# Reshaping a minibinder against a UPF0235 protein

The target was UPF0235 protein C3F15_03840 from Acidobacteriota, possibly a single domain of it, and the binder was a helical minibinder of 93 residues.

Target sequence: MAVADGVQLQLRVKPGGRADRLVGPHDGALKLEVRAAPERGRANEAVIRLLAGVLGVGRSQVAVIAGTTGRDKVVSVSGLSAVDVARRLEAEGIPAAARG

Starting binder: HVTLEELNEAANKLLSEGLSGEEAINAFFEVFEEALLEATQQGIQSVDEAFEIYQQFMDEQAQRLGEEEFEKIFDKLSDDFWDEYYERLEASQ

This is the structural model for those sequences.
């Protein structure tokens, strides 16, 4: 496992949803919904795109670092502090408890 | 295995029958699982087409049931489906 610079987020991902969106806290993780299929990295790509947009960073600053083939994933975000990430998630309606 | 044409026909049939929303969604997931596995072997464009049929079916169910009831049913059934599908996809790749 590579050691990531930046903030790590624990995620629970639902593919095949009706929209790409942040859902909220789920058992210590941040639940996301994406429309994409799980095949060929489509869901992971959608997760990266969604988080980069929400956090205002480039897609190269967001990487899936664990759980690439599963629903429970870890993402690294470079270029922001943990406080900045929390603040931007709160601006999207995600309470501080979802930072897990 | 299930073709995209057969998936579309099954979706339309399930929408025309007098099944409850939960029964229809569950039956659709069973057909969809086989169709999506087959589409994966055919290529990413076939996967995208299967997903279009899936999304259209679920949008129609949401309209019929209302968002609140649909979300309760879909949340439960889709979580179980994707857990099983991820396991099958991993085993078949």
């Amino acid at each position: 496992m590579a050691v990531a610079d930046g903030v790590q987020l624990q995620l629970r991902v639902k593919p095949g949803g009706r929209a790409d969106r942040l859902v909220g806290p789920h058992d210590g993780a941040l639940k996301l919904e994406v429309r994409a299929a799980p095949e060929r990295g489509r869901a992971n790509e959608a997760v990266i795109r969604l988080l980069a947009g929400v956090l205002g960073v480039g897609r190269s600053q967001v990487a899936v670092i664990a759980g690439t083939t599963g629903r429970d994933k870890v993402v690294s975000v470079s270029g922001l502090s943990a406080v900045d990430v929390a603040r931007r998630l709160e601006a999207e309606g995600i309470p501080a408890a979802a930072r897990g | 295995h299930v073709t995209l044409e057969e998936l579309n026909e099954a979706a339309n049939k399930l929408l025309s029958e007098g099944l409850s929303g939960e029964e229809a969604i569950n039956a659709f997931f069973e057909v969809f699982e086989e169709a999506l596995l087959e589409a994966t072997q055919q290529g990413i464009q076939s996967v995208d087409e299967a997903f279009e049929i899936y999304q259209q079916f679920m949008d129609e169910q949401a309209q019929r049931l209302g968002e609140e009831e649909f979300e309760k049913i879909f949340d439960k059934l889709s979580d179980d489906f994707w857990d099983e599908y991820y396991e099958r996809l991993e085993a078949s790749q």

The target's site consisted largely of loops, including P15–R18 and R35–E39, bordered by positively charged K14, K31, R42 and R71. The binder met it mainly with helices 3 and 4, placing aromatic rings against the loops and acidic side chains beside the charges.

All structures and binding changes here came from a computer's prediction of each variant's interface, not from measurements. Each variant was built on the best design so far, called the baseline.

## 1. I44Y + W82P + D83W

With I44Y + W82P + D83W, the binder was expected to bind less tightly. Binder W82 had rested on target P15, G16 and P38 and hydrogen-bonded to the P15 backbone. Proline gave this up and may have distorted helix 4. The new W83 reached target P15 and P38 but sacrificed salt bridges to R12 and R71. Binder Y44 lost target R42, and the pose shifted.

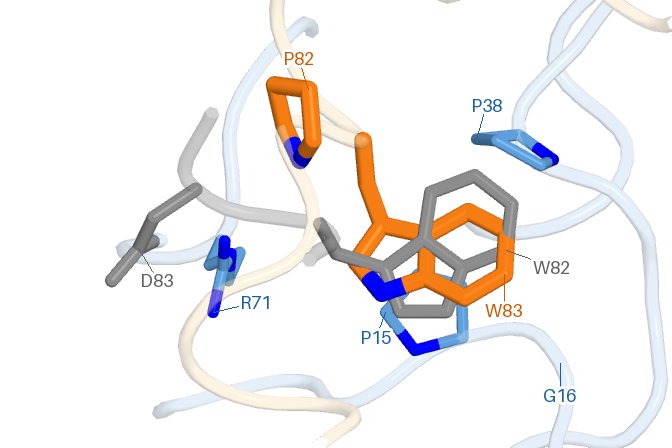
D83W and W82P near target P15, G16, P38 and R71, with the old binder overlaid on the new pose, old side chains gray, new ones orange and target residues blue. The close-ups each come from a single predicted structure, whose polar contacts are dashed; the text goes by what most predictions agree on, which may be fewer bonds.

## 2. F51Y + S78D + D79E

F51Y + S78D + D79E left the predicted hold looser than the baseline's. Binder Y51 added hydrogen bonds to the target backbone at G16, R35 and A36. On helix 4, however, D78 lost serine's hydrogen bond to target K14, and E79 kept the salt bridge to target K31 but not those to K14 and R71. These losses may have outweighed the gain.

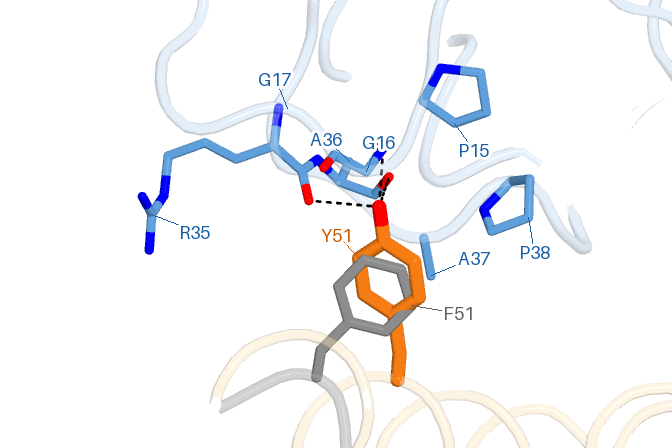
F51Y beside target P15–G17 and R35–P38.

## 3. F51Y + Y54F

Once F51Y + Y54F was introduced, the design became a weaker binder in the prediction. The pair effectively moved a hydroxyl along helix 3: Y51 bonded to the backbone of target R35 and A36, while F54 could no longer bond to target G16. Binder T40 also let go of target E39.

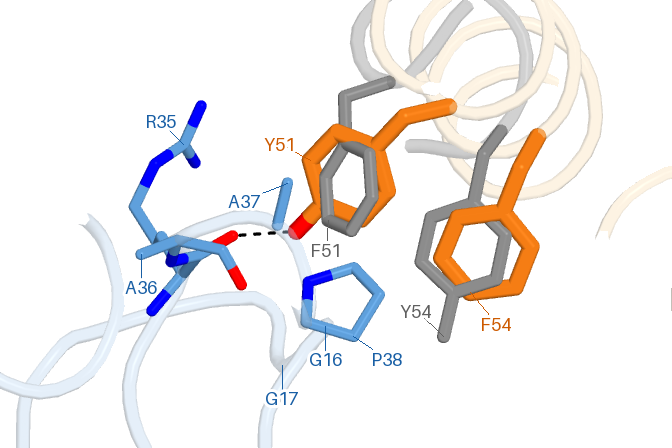
F51Y and Y54F with target G16, G17 and R35–P38.

## 4. S78K + D83Q

After S78K + D83Q, the binder was predicted to hold on far more loosely than the baseline. It could not be placed reliably, so only the old contacts offer clues. Lysine replaced a serine bonded to target K14, and glutamine removed a charge paired with target R12 and R71, plausibly spoiling helix 4's match to this positive patch.

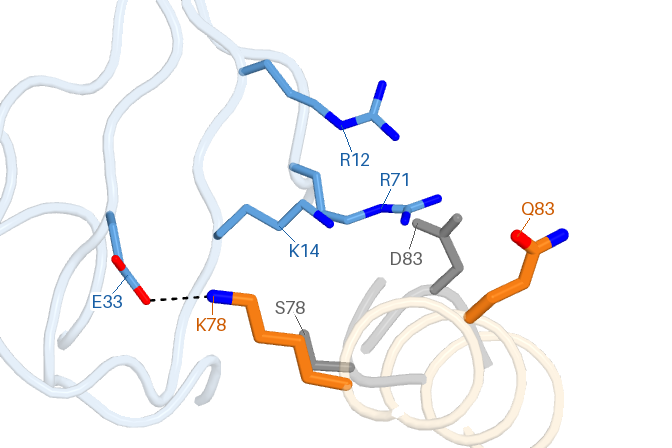
D83Q and S78K with target R12, K14, E33 and R71.

## 5. A62D + D79A + Y85N

With A62D + D79A + Y85N, weaker binding was expected. Binder D62 gained a salt bridge to target R18, but binder E67 lost its own. Alanine at 79 abandoned the bridges to target K14, K31 and R71, and the shorter N85 lost the hydrogen bond to target E39.

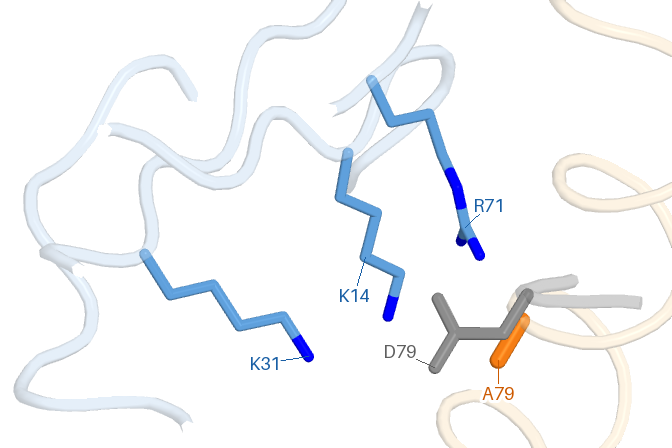
D79A near target K14, K31 and R71.

## 6. V47I + F51Y

V47I + F51Y left the modelled hold about as it was. The larger I47 leaned on target E39, and Y51 again bonded to the target backbone, while binder T40 and I44 lost contacts with target E39 and R40. Gains and losses may have cancelled, and the starting design remained the baseline.

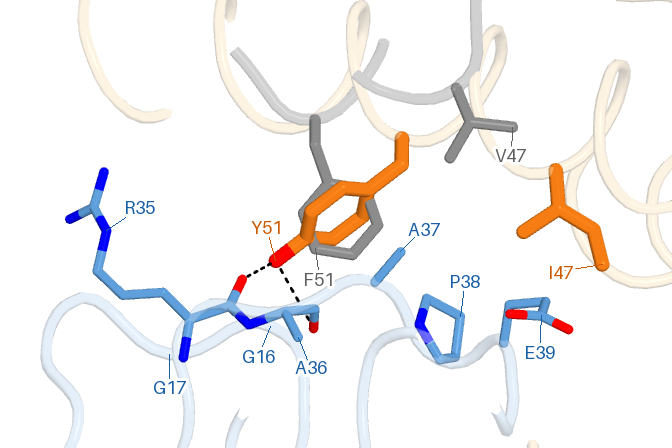
F51Y and V47I alongside target G16, G17 and R35–E39.

## 7. E60A + F70M

Once E60A + F70M was in place, the design became a tighter predicted binder. The contacts do not readily explain why. Position 60 had no stable target contact before or after, and M70 only grazed target R18, where phenylalanine had packed. Elsewhere, binder F74 settled against target K14 and binder W82 against target R71, while binder T40 and I44 lost contacts. Both substitutions were carried forward.

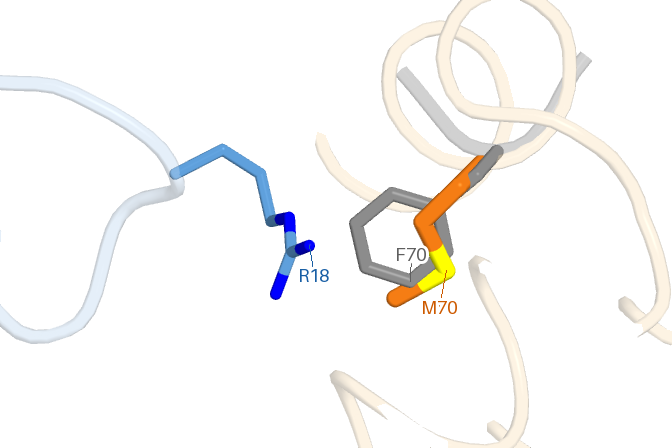
F70M beside target R18, with the old binder overlaid on the new pose.

## 8. M58E + Y86M

After M58E + Y86M, the computed grip was looser than the new baseline's. Binder E58 formed a salt bridge with target R18, and binder M86 still lay against target G70 and R71 while adding P38. The cost may have arisen at target K14, which lost its packing with binder F74 and its salt bridge with binder D79.

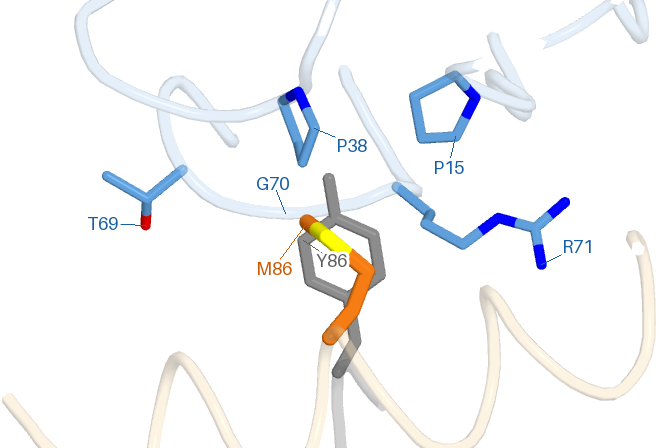
Y86M among target P15, P38 and T69–R71.

## 9. A62R + E67S

With A62R + E67S, the binder was expected to bind about as tightly as before. Binder S67 replaced a salt bridge to target R18 with a hydrogen bond. Binder R62 lay against that same arginine, its packing perhaps offsetting the repulsion between like charges. Neither substitution was kept.

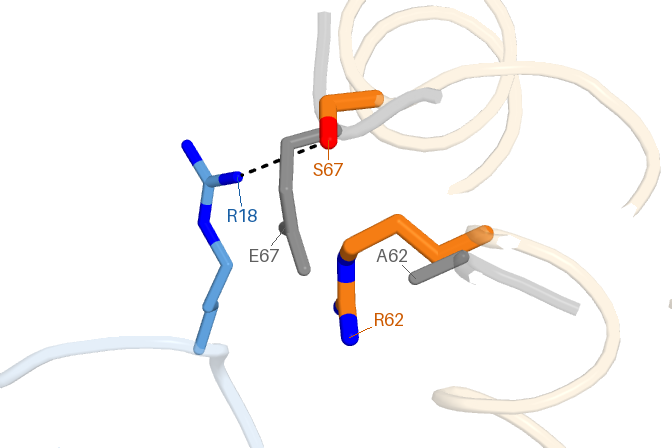
A62R and E67S around target R18.

## 10. F51H + Y85L

F51H + Y85L loosened the predicted hold. The smaller, more polar H51 hydrogen-bonded to the backbone of target R35 and A37 but no longer covered G16 or P38. Binder L85 also lost touch with target P38, suggesting that new polar bonds did not repay the loss of nonpolar cover on this proline.

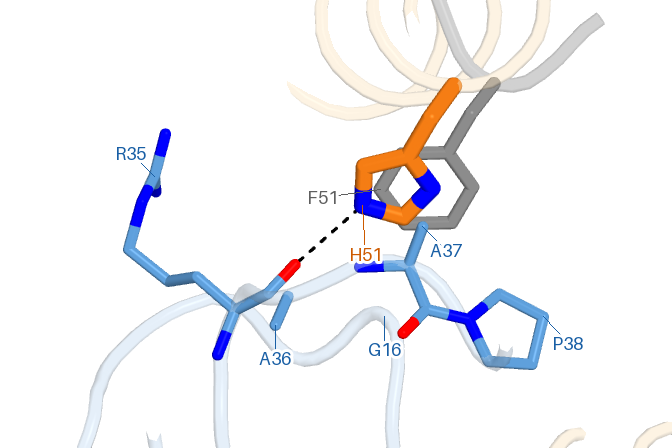
F51H next to target G16 and R35–P38.

## 11. Y54R + E67R

Once Y54R + E67R was introduced, predicted binding became far weaker, and no trustworthy pose emerged. Binder Y54 had packed and hydrogen-bonded at target G16, and binder E67 had paired with target R18. The arginines probably disrupted both interactions while bringing positive charge to an already positive surface.

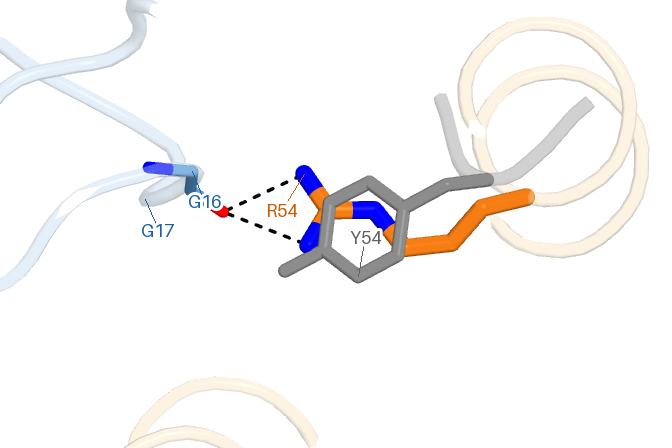
Y54R with target G16 and G17.

## 12. M58F + Y85F

After M58F + Y85F, the modelled binder held on more loosely than the baseline. Binder F58 only brushed target R18, as methionine had, and binder F85 lost tyrosine's contact with target P38. Binder F74 and D75 also lost interactions with target K14, which may have contributed.

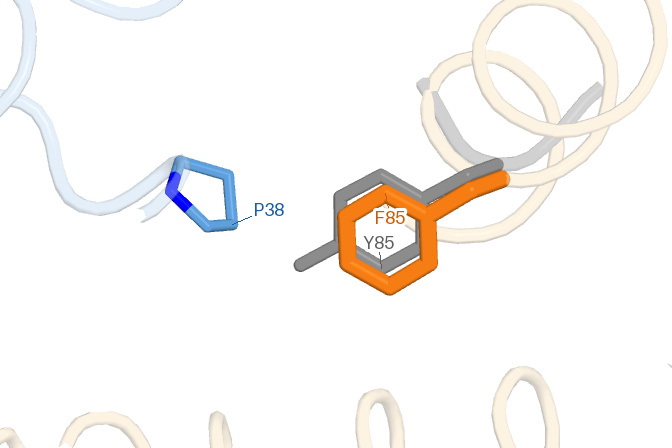
Y85F near target P38.

## 13. I44P + D48Y + E71D

With I44P + D48Y + E71D, the binder was expected to bind more tightly. On helix 3, Y48 traded a salt bridge to target R42 for packing against target E39 and R42 and a hydrogen bond to E39, which binder P44 also touched. On helix 4, D71 formed a salt bridge with target R18, and binder M70 and F74 closed against that arginine. Either region could explain the gain, and all three substitutions joined the baseline.

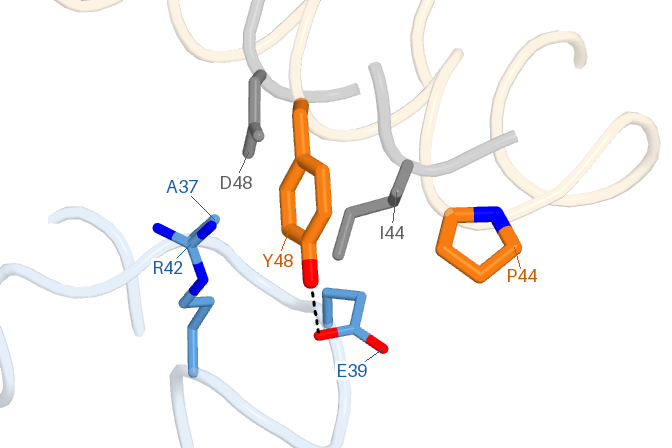
D48Y and I44P beside target A37, E39 and R42.

## 14. E67K + F74K

E67K + F74K left the computed hold far looser than the updated baseline's. Binder K67 turned a salt bridge with target R18 into a meeting of like charges. Binder K74 bonded to the backbone of target G16 but gave up the ring's packing on G17 and R18. Repulsion and lost packing probably both mattered.

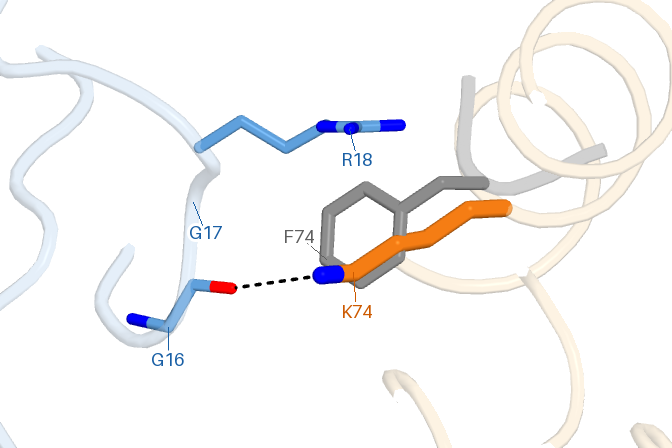
F74K alongside target G16, G17 and R18.

## 15. L36I + F74I + E90D

Once L36I + F74I + E90D was introduced, the design became a much weaker predicted binder. Binder I36 lost target P38, binder I74 scarcely reached target R18, and the shorter D90 lost its salt bridge to target R71. No charge changed, which suggests that shape and reach mattered here.

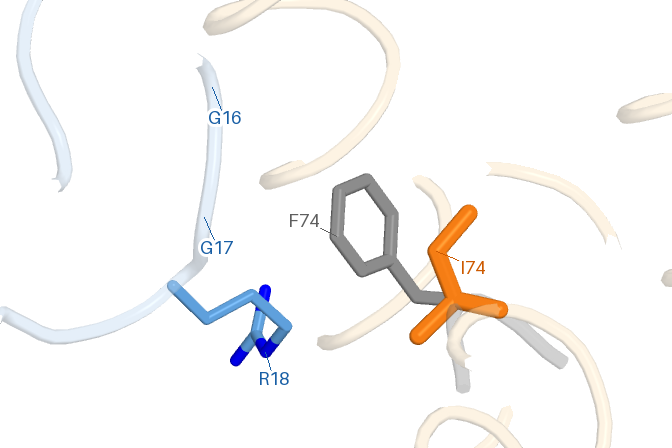
F74I near target G16, G17 and R18.

## 16. Y48H + F74Y + Y86A

After Y48H + F74Y + Y86A, the binder was predicted to hold on far more loosely than the baseline. Binder Y74 gained hydrogen bonds to the backbone of target P15–G17. However, binder H48 lost target E39 and R42, and binder A86 lost target P15 and R71. Removing those tyrosines may have outweighed the new bonds.

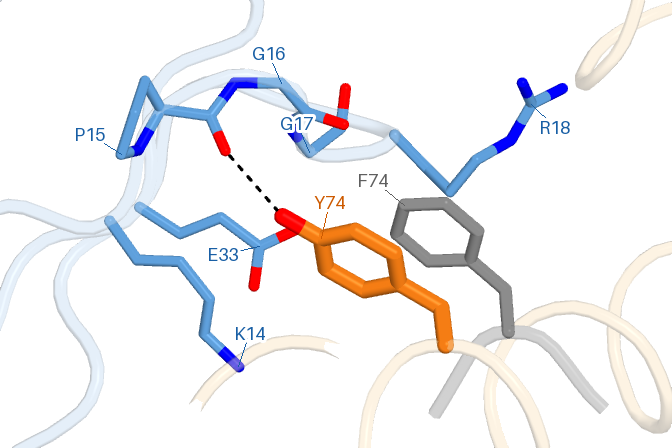
F74Y with target K14–R18 and E33.

## 17. Y48F + D79R + E90D

With Y48F + D79R + E90D, much weaker binding was expected. Binder F48 kept its packing but lacked the hydroxyl that had bonded to target E39. Arginine at 79 replaced salt bridges to target K14 and K31 with likely repulsion from K31, and binder D90 again fell short of target R71.

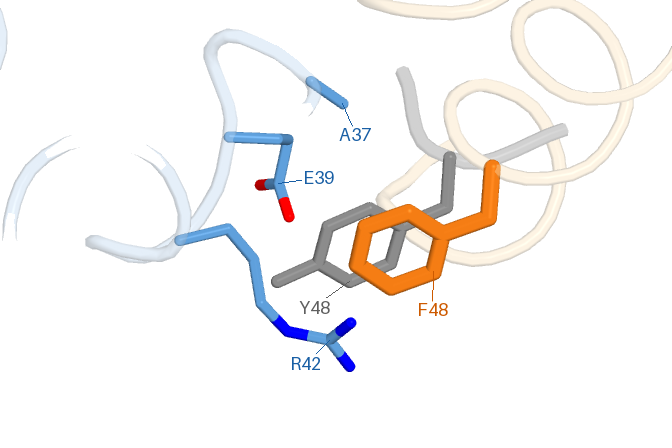
Y48F beside target A37, E39 and R42.

## What this target wants from a binder

The best design was variant 13, which combined I44P + D48Y + E60A + F70M + E71D and was predicted to bind far more tightly than the start.

Final binder: HVTLEELNEAANKLLSEGLSGEEAINAFFEVFEEALLEATQQGPQSVYEAFEIYQQFMDAQAQRLGEEEMDKIFDKLSDDFWDEYYERLEASQ

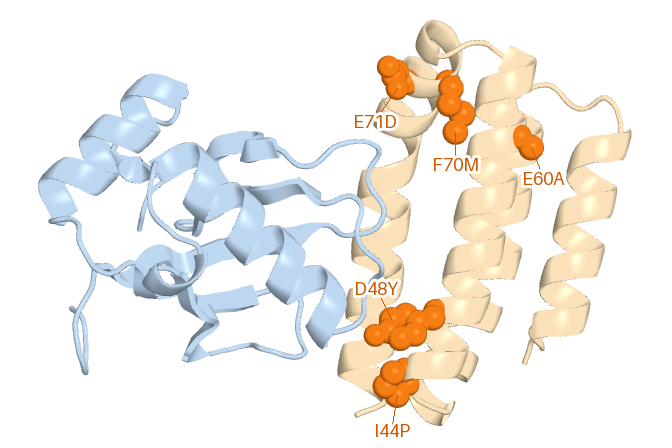
The final complex, with the target pale blue, the binder pale orange and side chains that differ from the start as orange spheres.

The predictions favored aromatic side chains over the target's glycine- and proline-containing loops: binder F51, Y54, F74, W82 and Y86, plus Y48 against target E39 and R42. They also favored acids facing the target's positive charges, with binder E67 and D71 at target R18, binder D79 at target K14 and K31, and binder D83 and E90 at target R71. Small, polar S78 on the binder supplied a hydrogen bond to target K14.

Substitutions always came in groups, so each position's role is an inference. Still, the predictions argued against positive charges at binder positions 54, 67, 74, 78 and 79, against proline at 82, and against shortening E90 or trimming the interface rings. Extra backbone hydrogen bonds from positions 51 or 74 never came with a predicted gain, and phenylalanine remained the favored choice at both.